Fitting a minibinder to a Pseudomonas Roadblock/LAMTOR2 protein

The surface this binder covers consists of an exposed strand, a helix running beside it, and the loops and short helical stretch nearby. It belongs to a Roadblock/LAMTOR2 domain-containing protein from Pseudomonas.

Target sequence: MNTSIPANPSASQPSQLKQLCQQQLVELATTTRGVRVAIVASSDGFPLASLNLEAKDSRRITAMGAALGALSQRIVQELVLAGLEGTVIEAAEGLVLCRQIANPITPMVLLVVTGEEANYGYAQWAVKHAARRLSESLNELGERPAGNL

Starting binder, 75 residues: QEYKTYNLTFFDDDDDDDEDDLIATALKDANTIASANGNPPFTYDKKTKTFTSADPDASATFDGKKQTVTIKLKQ

Predicted starting complex, target first:
Amino acid sequence: MNTSIPANPSASQPSQLKQLCQQQLVELATTTRGVRVAIVASSDGFPLASLNLEAKDSRRITAMGAALGALSQRIVQELVLAGLEGTVIEAAEGLVLCRQIANPITPMVLLVVTGEEANYGYAQWAVKHAARRLSESLNELGERPAGNL
Amino acid sequence: QEYKTYNLTFFDDDDDDDEDDLIATALKDANTIASANGNPPFTYDKKTKTFTSADPDASATFDGKKQTVTIKLKQ
């Protein structure tokens, strides 16, 4: 996993992971209309960063999200569709968009809640794009040492 | 004419010895949000533990107990 970029490791990898997650939530919320809540969590349900949801509620929601993800993955496997990439929950007043974040550090999920003002297609695109950007940043973190000189 | 509000929560199950790191991350987030909205950046004064901006309608507040930063910007 070591990379060619020399580094001065001033922050632990878990701290850098959380900072990258936080940055992507901020970028998503500032560029995407209708985002009301956004959370990055490990696939086993531990939140790493959240926007507009308190820590206690975030832990509860991501625990439920982990169970949803596990069941969704089983459905995808039973239907021979390879790997789960995301789930959409359509509610009366908004959407819950869940997107898997593939990376070499730990499996993660991006969970986003939108209101009625969100355009469905654009919100899906934006969340997919945010998850991909985060995956790319995490791939770089996992393949390169923390920090540079 | 309305305020946009961003509440960011940091998940750190450890003690409070990383508060300076959380403040630095909060400042970075606040400045990303300010830049995205065309606002001047925030600065942080360690003595007063406050964020300030040249825009008098912009605010950023860190709550160490909840480990959240709240950023408010006027449209």

The binder pairs its first strand with the target's strand around S50 and lays its first helix against the target's V26 and T30. All structures and outcomes here are predictions, with no measured affinities behind them. Each step substitutes residues in the binder and is compared with the working design, the best one so far.

Problem: What does F11→D do in the loop just after the binder's first strand?

Solution: Predicted affinity falls sharply. The phenylalanine rests against target P47, L48, A49, S50, A55 and S58, while its backbone hydrogen-bonds to target K18. With aspartate, no reliable bound arrangement emerges. A short, charged side chain is probably a poor match for this largely nonpolar patch.

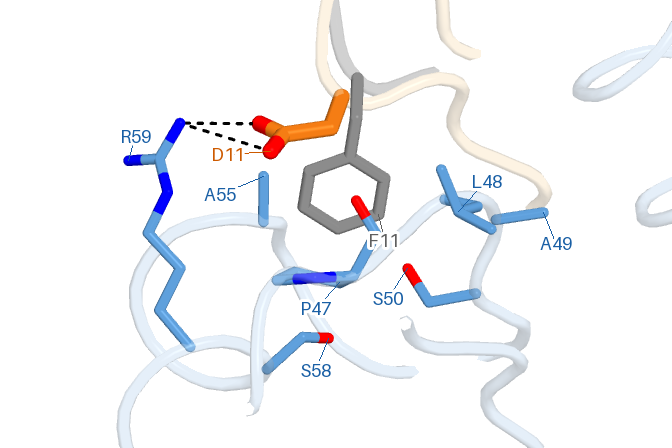
F11→D beside target P47 to S50, A55 and S58, with the old side chain gray, the new one orange and target residues blue. In every panel, a dashed line is a polar contact in that particular model; the text goes by what most predictions agree on, which may be fewer bonds.

Problem: How do D29→N in the first helix and D57→K in a loop fare together?

Solution: Predicted affinity is about the same, so neither is kept. Asparagine preserves the aspartate's hydrogen bond to target Q22 and its contact with target V26, suggesting that neither needs a charge. Binder position 57 has no consistent partner before or after.

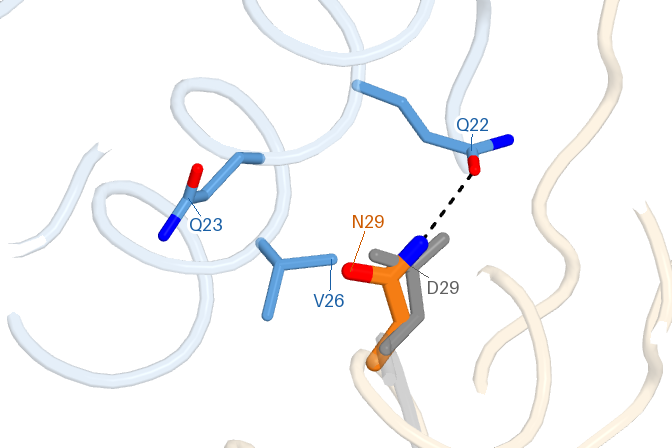
D29→N with target Q22, Q23 and V26.

Problem: What follows from enlarging a ring on the first strand with F10→W?

Solution: The substitution is computed to be neutral and is set aside. Tryptophan leans on target Q22 just as phenylalanine does, so the larger ring finds no new partner.

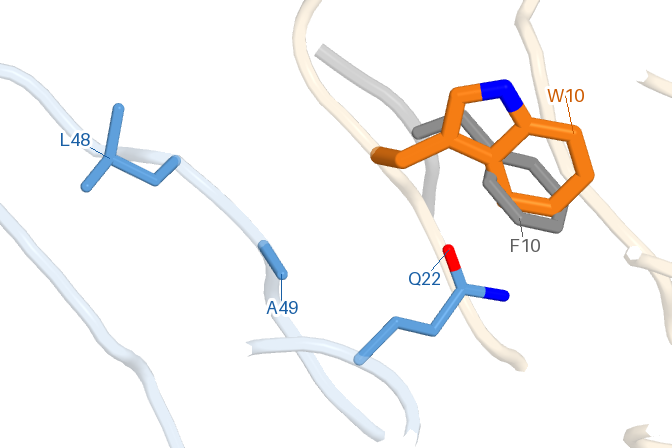
F10→W with target Q22, L48 and A49.

Problem: What about L8→A, on the same strand?

Solution: Predicted affinity hardly moves, and leucine stays. It sits against target V26 and L51, whereas alanine only grazes target Q22, S50 and L51. Binder D29 and T32 gain contacts with target Q22 and Q23, respectively, which may offset the lost bulk.

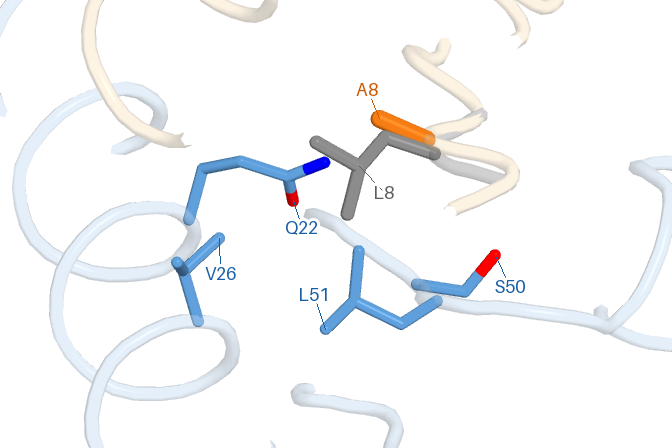
L8→A with target Q22, V26, S50 and L51.

Problem: How does the binder respond to F10→D on the strand plus A36→V on the helix?

Solution: It is predicted to bind far more weakly. F10 had touched target Q22 and A36 target T30, but the variant cannot be placed with confidence. Aspartate tends to disfavor strands, and valine could crowd the helix contact; either or both may be responsible.

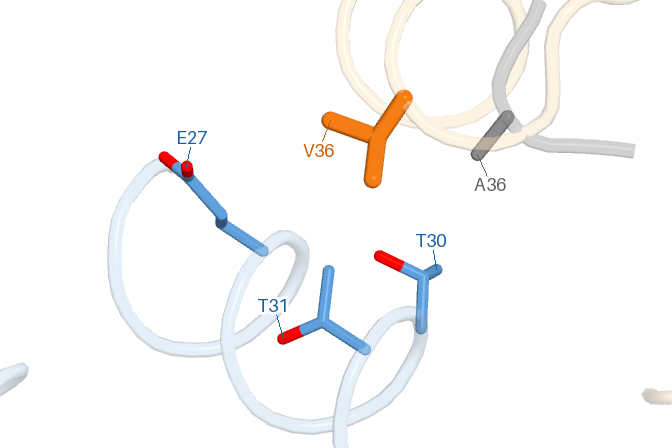
A36→V with target E27, T30 and T31.

Problem: What happens when K28→G removes a side chain from the first helix?

Solution: Affinity is expected to stay level, so the working design stands. Lysine only brushes target Q23, and glycine makes no lasting contact, so there seems little to lose. Elsewhere, binder D12 gains a salt bridge to target K18 while binder T9 leaves target A55.

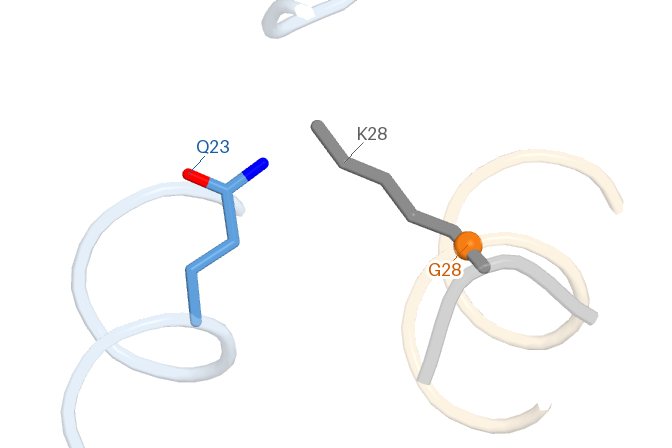
K28→G with target Q23.

Problem: What is the effect of L8→N, a polar replacement on the first strand?

Solution: The substitution is computed to be strongly unfavorable. Leucine's fit against target V26 and L51 gives way to a complex with no dependable geometry. Since alanine is tolerated, the likely trouble is placing an amide among nonpolar groups, where it loses water without finding good hydrogen bonds.

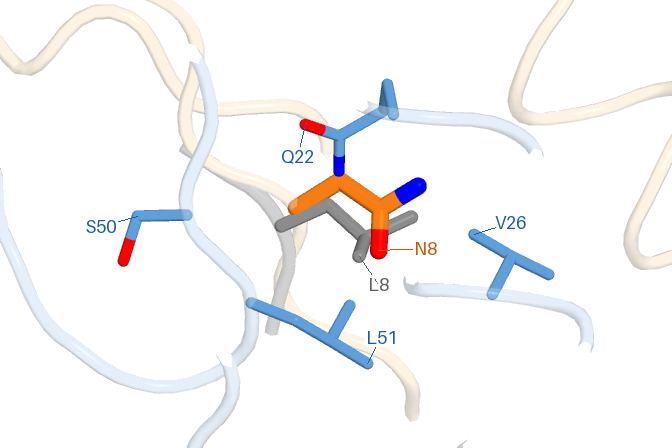
L8→N with target Q22, V26, S50 and L51.

Problem: What comes of pairing D21→Q with D29→N, both in the first helix?

Solution: Predicted affinity rises, and both enter the working design. Binder D21 had no regular partner, while glutamine lightly touches target N8, A11 and Q19. N29 keeps the contact with target V26 but lacks the hydrogen bond to target Q22 in this model. Removing negative charge from an acidic binder may help. D29→N made no apparent difference alongside D57→K, which hints at a role for Q21, but neither substitution is tested alone.

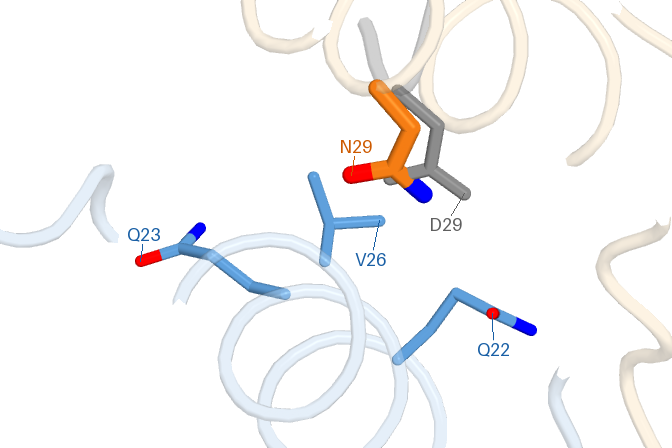
D29→N with target Q22, Q23 and V26.

Problem: How does N7→T play out on the first strand?

Solution: It is expected to enhance affinity and is carried forward. Both residues hydrogen-bond to target N52 through their backbone. Nearby, binder T9 gains a hydrogen bond to the backbone of target L53 and regains contact with target A55. Threonine suits strands better than asparagine does and may steady this pairing.

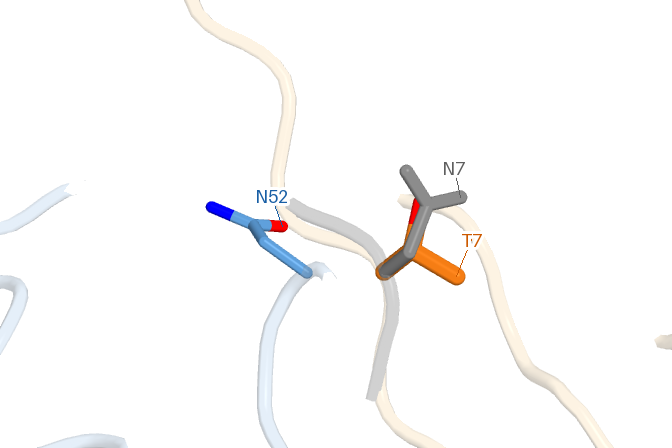
N7→T with target N52.

Problem: What does F11→L, from aromatic to aliphatic, do in the loop?

Solution: Predicted affinity falls steeply. Leucine still meets target P47, L48 and A55, but loses target A49, S50 and S58 and the backbone hydrogen bond to target K18. Being nonpolar is apparently not enough to replace the broad, flat ring.

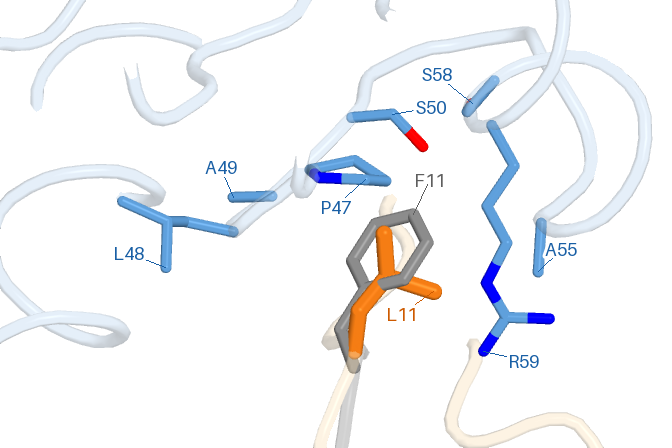
F11→L with target P47 to S50, A55 and S58.

Problem: Where does F10→E on the first strand leave the binder?

Solution: Predicted affinity is essentially unchanged, and the substitution is dropped. Glutamate trades the ring's contact with target Q22 for one with the oppositely charged target K18. Binder F11 gains a backbone hydrogen bond to target L48, while binder T9 loses its links to target Q22, L53 and A55. The gains and losses may cancel.

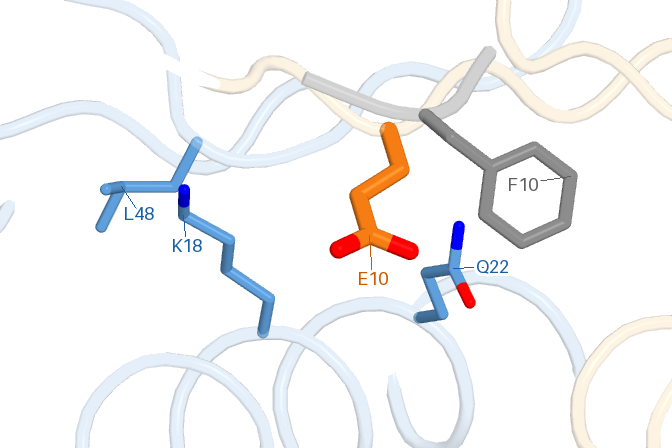
F10→E with target K18, Q22 and L48.

Problem: What about F11→M, which puts a flexible side chain in the loop?

Solution: This variant is predicted to bind much more weakly. Methionine retains the backbone hydrogen bond to target K18 and reaches target P47, L48, A49 and A55. Like leucine, it misses target S50 and S58, suggesting that phenylalanine's coverage of the whole patch matters.

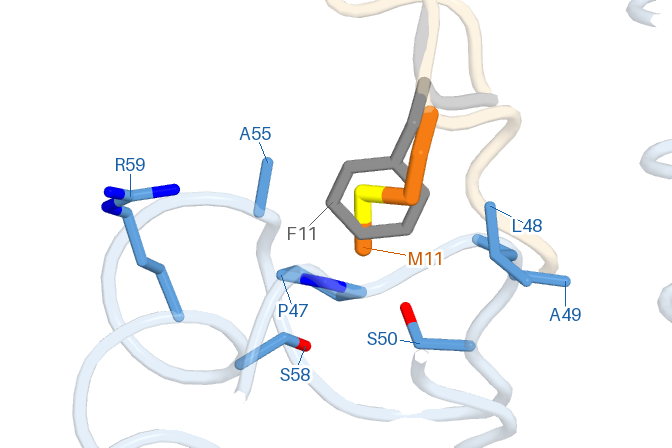
F11→M with target P47 to S50, A55 and S58.

Problem: How does F10→Q, an uncharged polar substitution on the strand, perform?

Solution: It is computed to be neutral, so F10 remains. Glutamine shifts from target Q22 to K18 as glutamate does, with the same changes at binder T9 and F11. That contact evidently needs no negative charge.

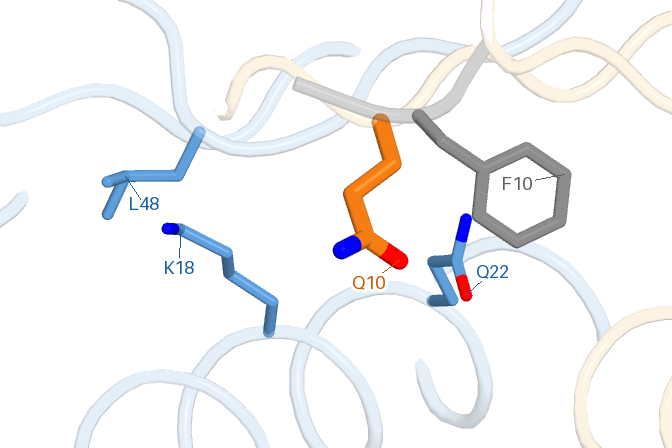
F10→Q with target K18, Q22 and L48.

Problem: What do K28→A and N29→F do side by side in the first helix?

Solution: The pair is expected to reduce affinity. In the working design, K28 now hydrogen-bonds to the backbone of target P6, and N29 to target Q22. Both bonds disappear, although alanine touches target I5 and phenylalanine spreads across target I5, Q22, Q23 and V26. The added packing may not repay the lost polar contacts, but the two effects cannot be separated.

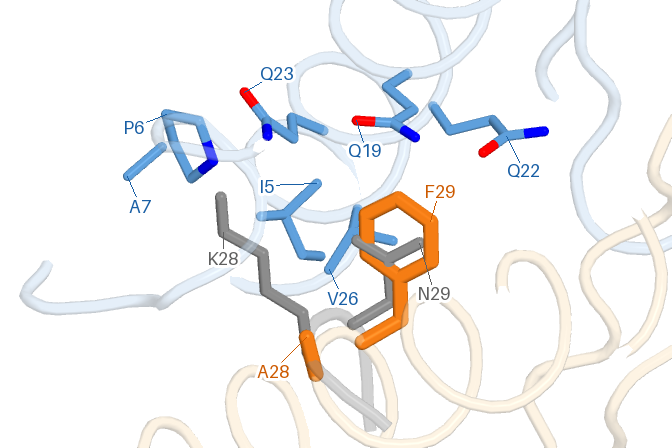
K28→A and N29→F with target I5, P6, Q22, Q23 and V26.

Problem: What results from T7→Y on the first strand?

Solution: Predicted affinity falls. Tyrosine preserves the backbone bonds to target N52 and adds packing against that residue, while binder K28 loses its bond to target P6. Tyrosine also suits strands, so its rigid bulk may be the difficulty, though the contacts do not settle this.

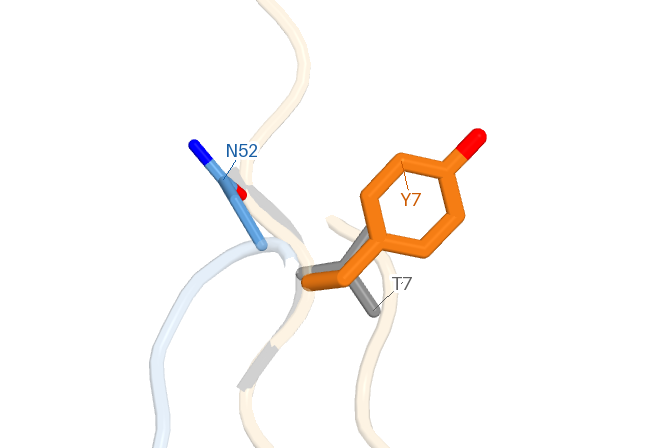
T7→Y with target N52.

Problem: How do T9→H on the strand and D13→Y in the following loop fare?

Solution: Together they are computed to be unfavorable. Histidine keeps the backbone pairing with target S50 but loses threonine's hydrogen bonds to target Q22 and L53 and its contact with target A55. D13 only skims target K18, and tyrosine finds no stable partner. Position 9 is the likelier cause, although it is not changed alone.

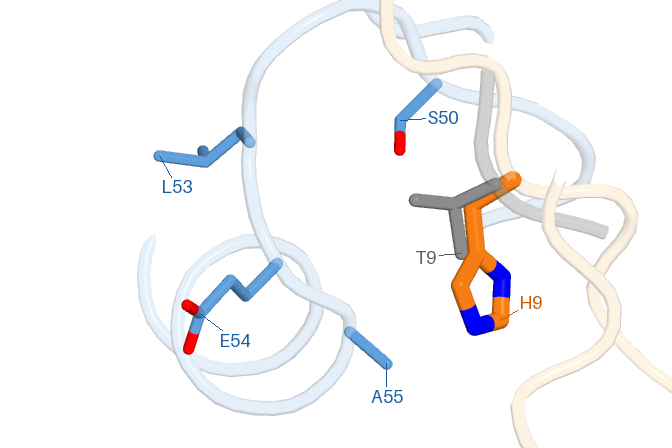
T9→H with target S50, L53, E54 and A55.

Problem: What happens when D12→E lengthens an acidic side chain in that loop?

Solution: Predicted affinity holds steady, and aspartate is retained. Glutamate exchanges a glancing contact with target K18 for a hydrogen bond to target S15, while binder T9 loses its bond to target Q22. An exposed hydrogen bond competes with water and may be worth little.

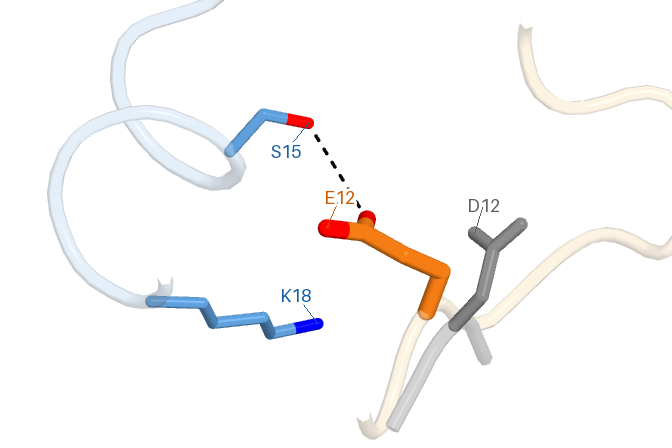
D12→E with target S15 and K18.

Problem: What does T7→M do on the first strand?

Solution: The binder is predicted to bind more tightly, and methionine joins the working design. It keeps the backbone bonds to target N52 and also lies along target N52, L53 and E54. Binder K66 reaches target E54 too, although binder L8 leaves target V26 and L51, and binder N29 loses its bond to target Q22. A flexible chain can probably follow this loop better than tyrosine's ring.

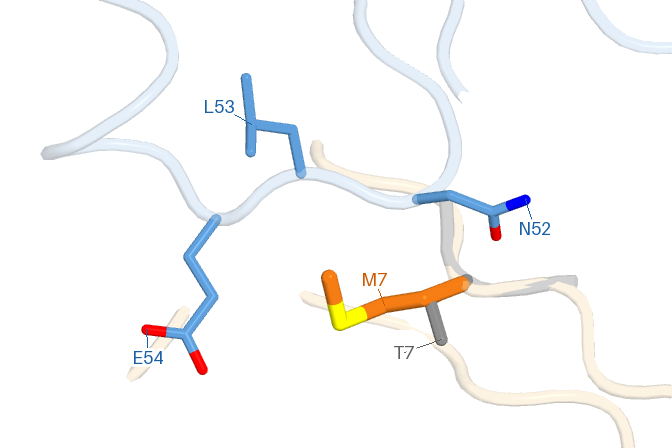
T7→M with target N52, L53 and E54.

The best design overall carries N7→M, D21→Q and D29→N. It is predicted to bind far more tightly than the start, with a confidently modelled interface.

Final sequence: QEYKTYMLTFFDDDDDDDEDQLIATALKNANTIASANGNPPFTYDKKTKTFTSADPDASATFDGKKQTVTIKLKQ

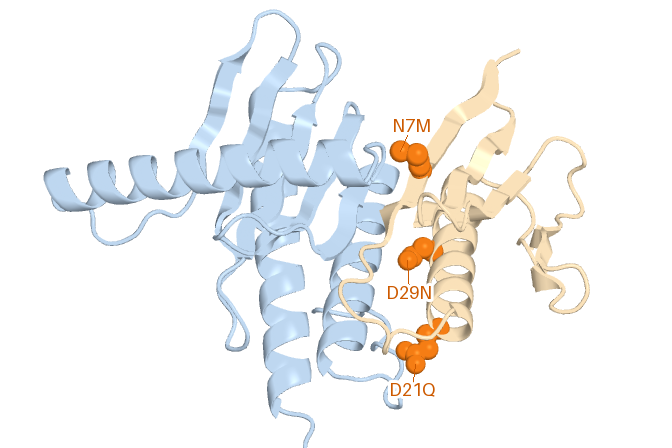
The final complex, with the target pale blue, the binder pale orange and side chains that differ from the start as orange spheres.

For this target, the predictions favor a binder strand whose backbone pairs with target S50 and N52, followed by phenylalanine at binder position 11 to cover the patch around target P47, L48 and A55. Along that strand, they favor methionine at position 7, a nonpolar residue at 8 and probably threonine at 9, whose hydroxyl can reach the backbone of target L53. Position 10 is permissive, accepting tryptophan, glutamate or glutamine.

On the binder's helix, the favored models place N29, T32 and I33 against target V26, and the small A36 against target T30. Neutral amides at 21 and 29 are preferred together over the original acids, and binder lysines 28 and 66 supply polar contacts to target P6 and E54.

The predictions argue most strongly against aspartate, leucine or methionine at binder position 11, asparagine at 8, and F10→D combined with A36→V. They also disfavor tyrosine at 7, K28→A with N29→F, and T9→H with D13→Y.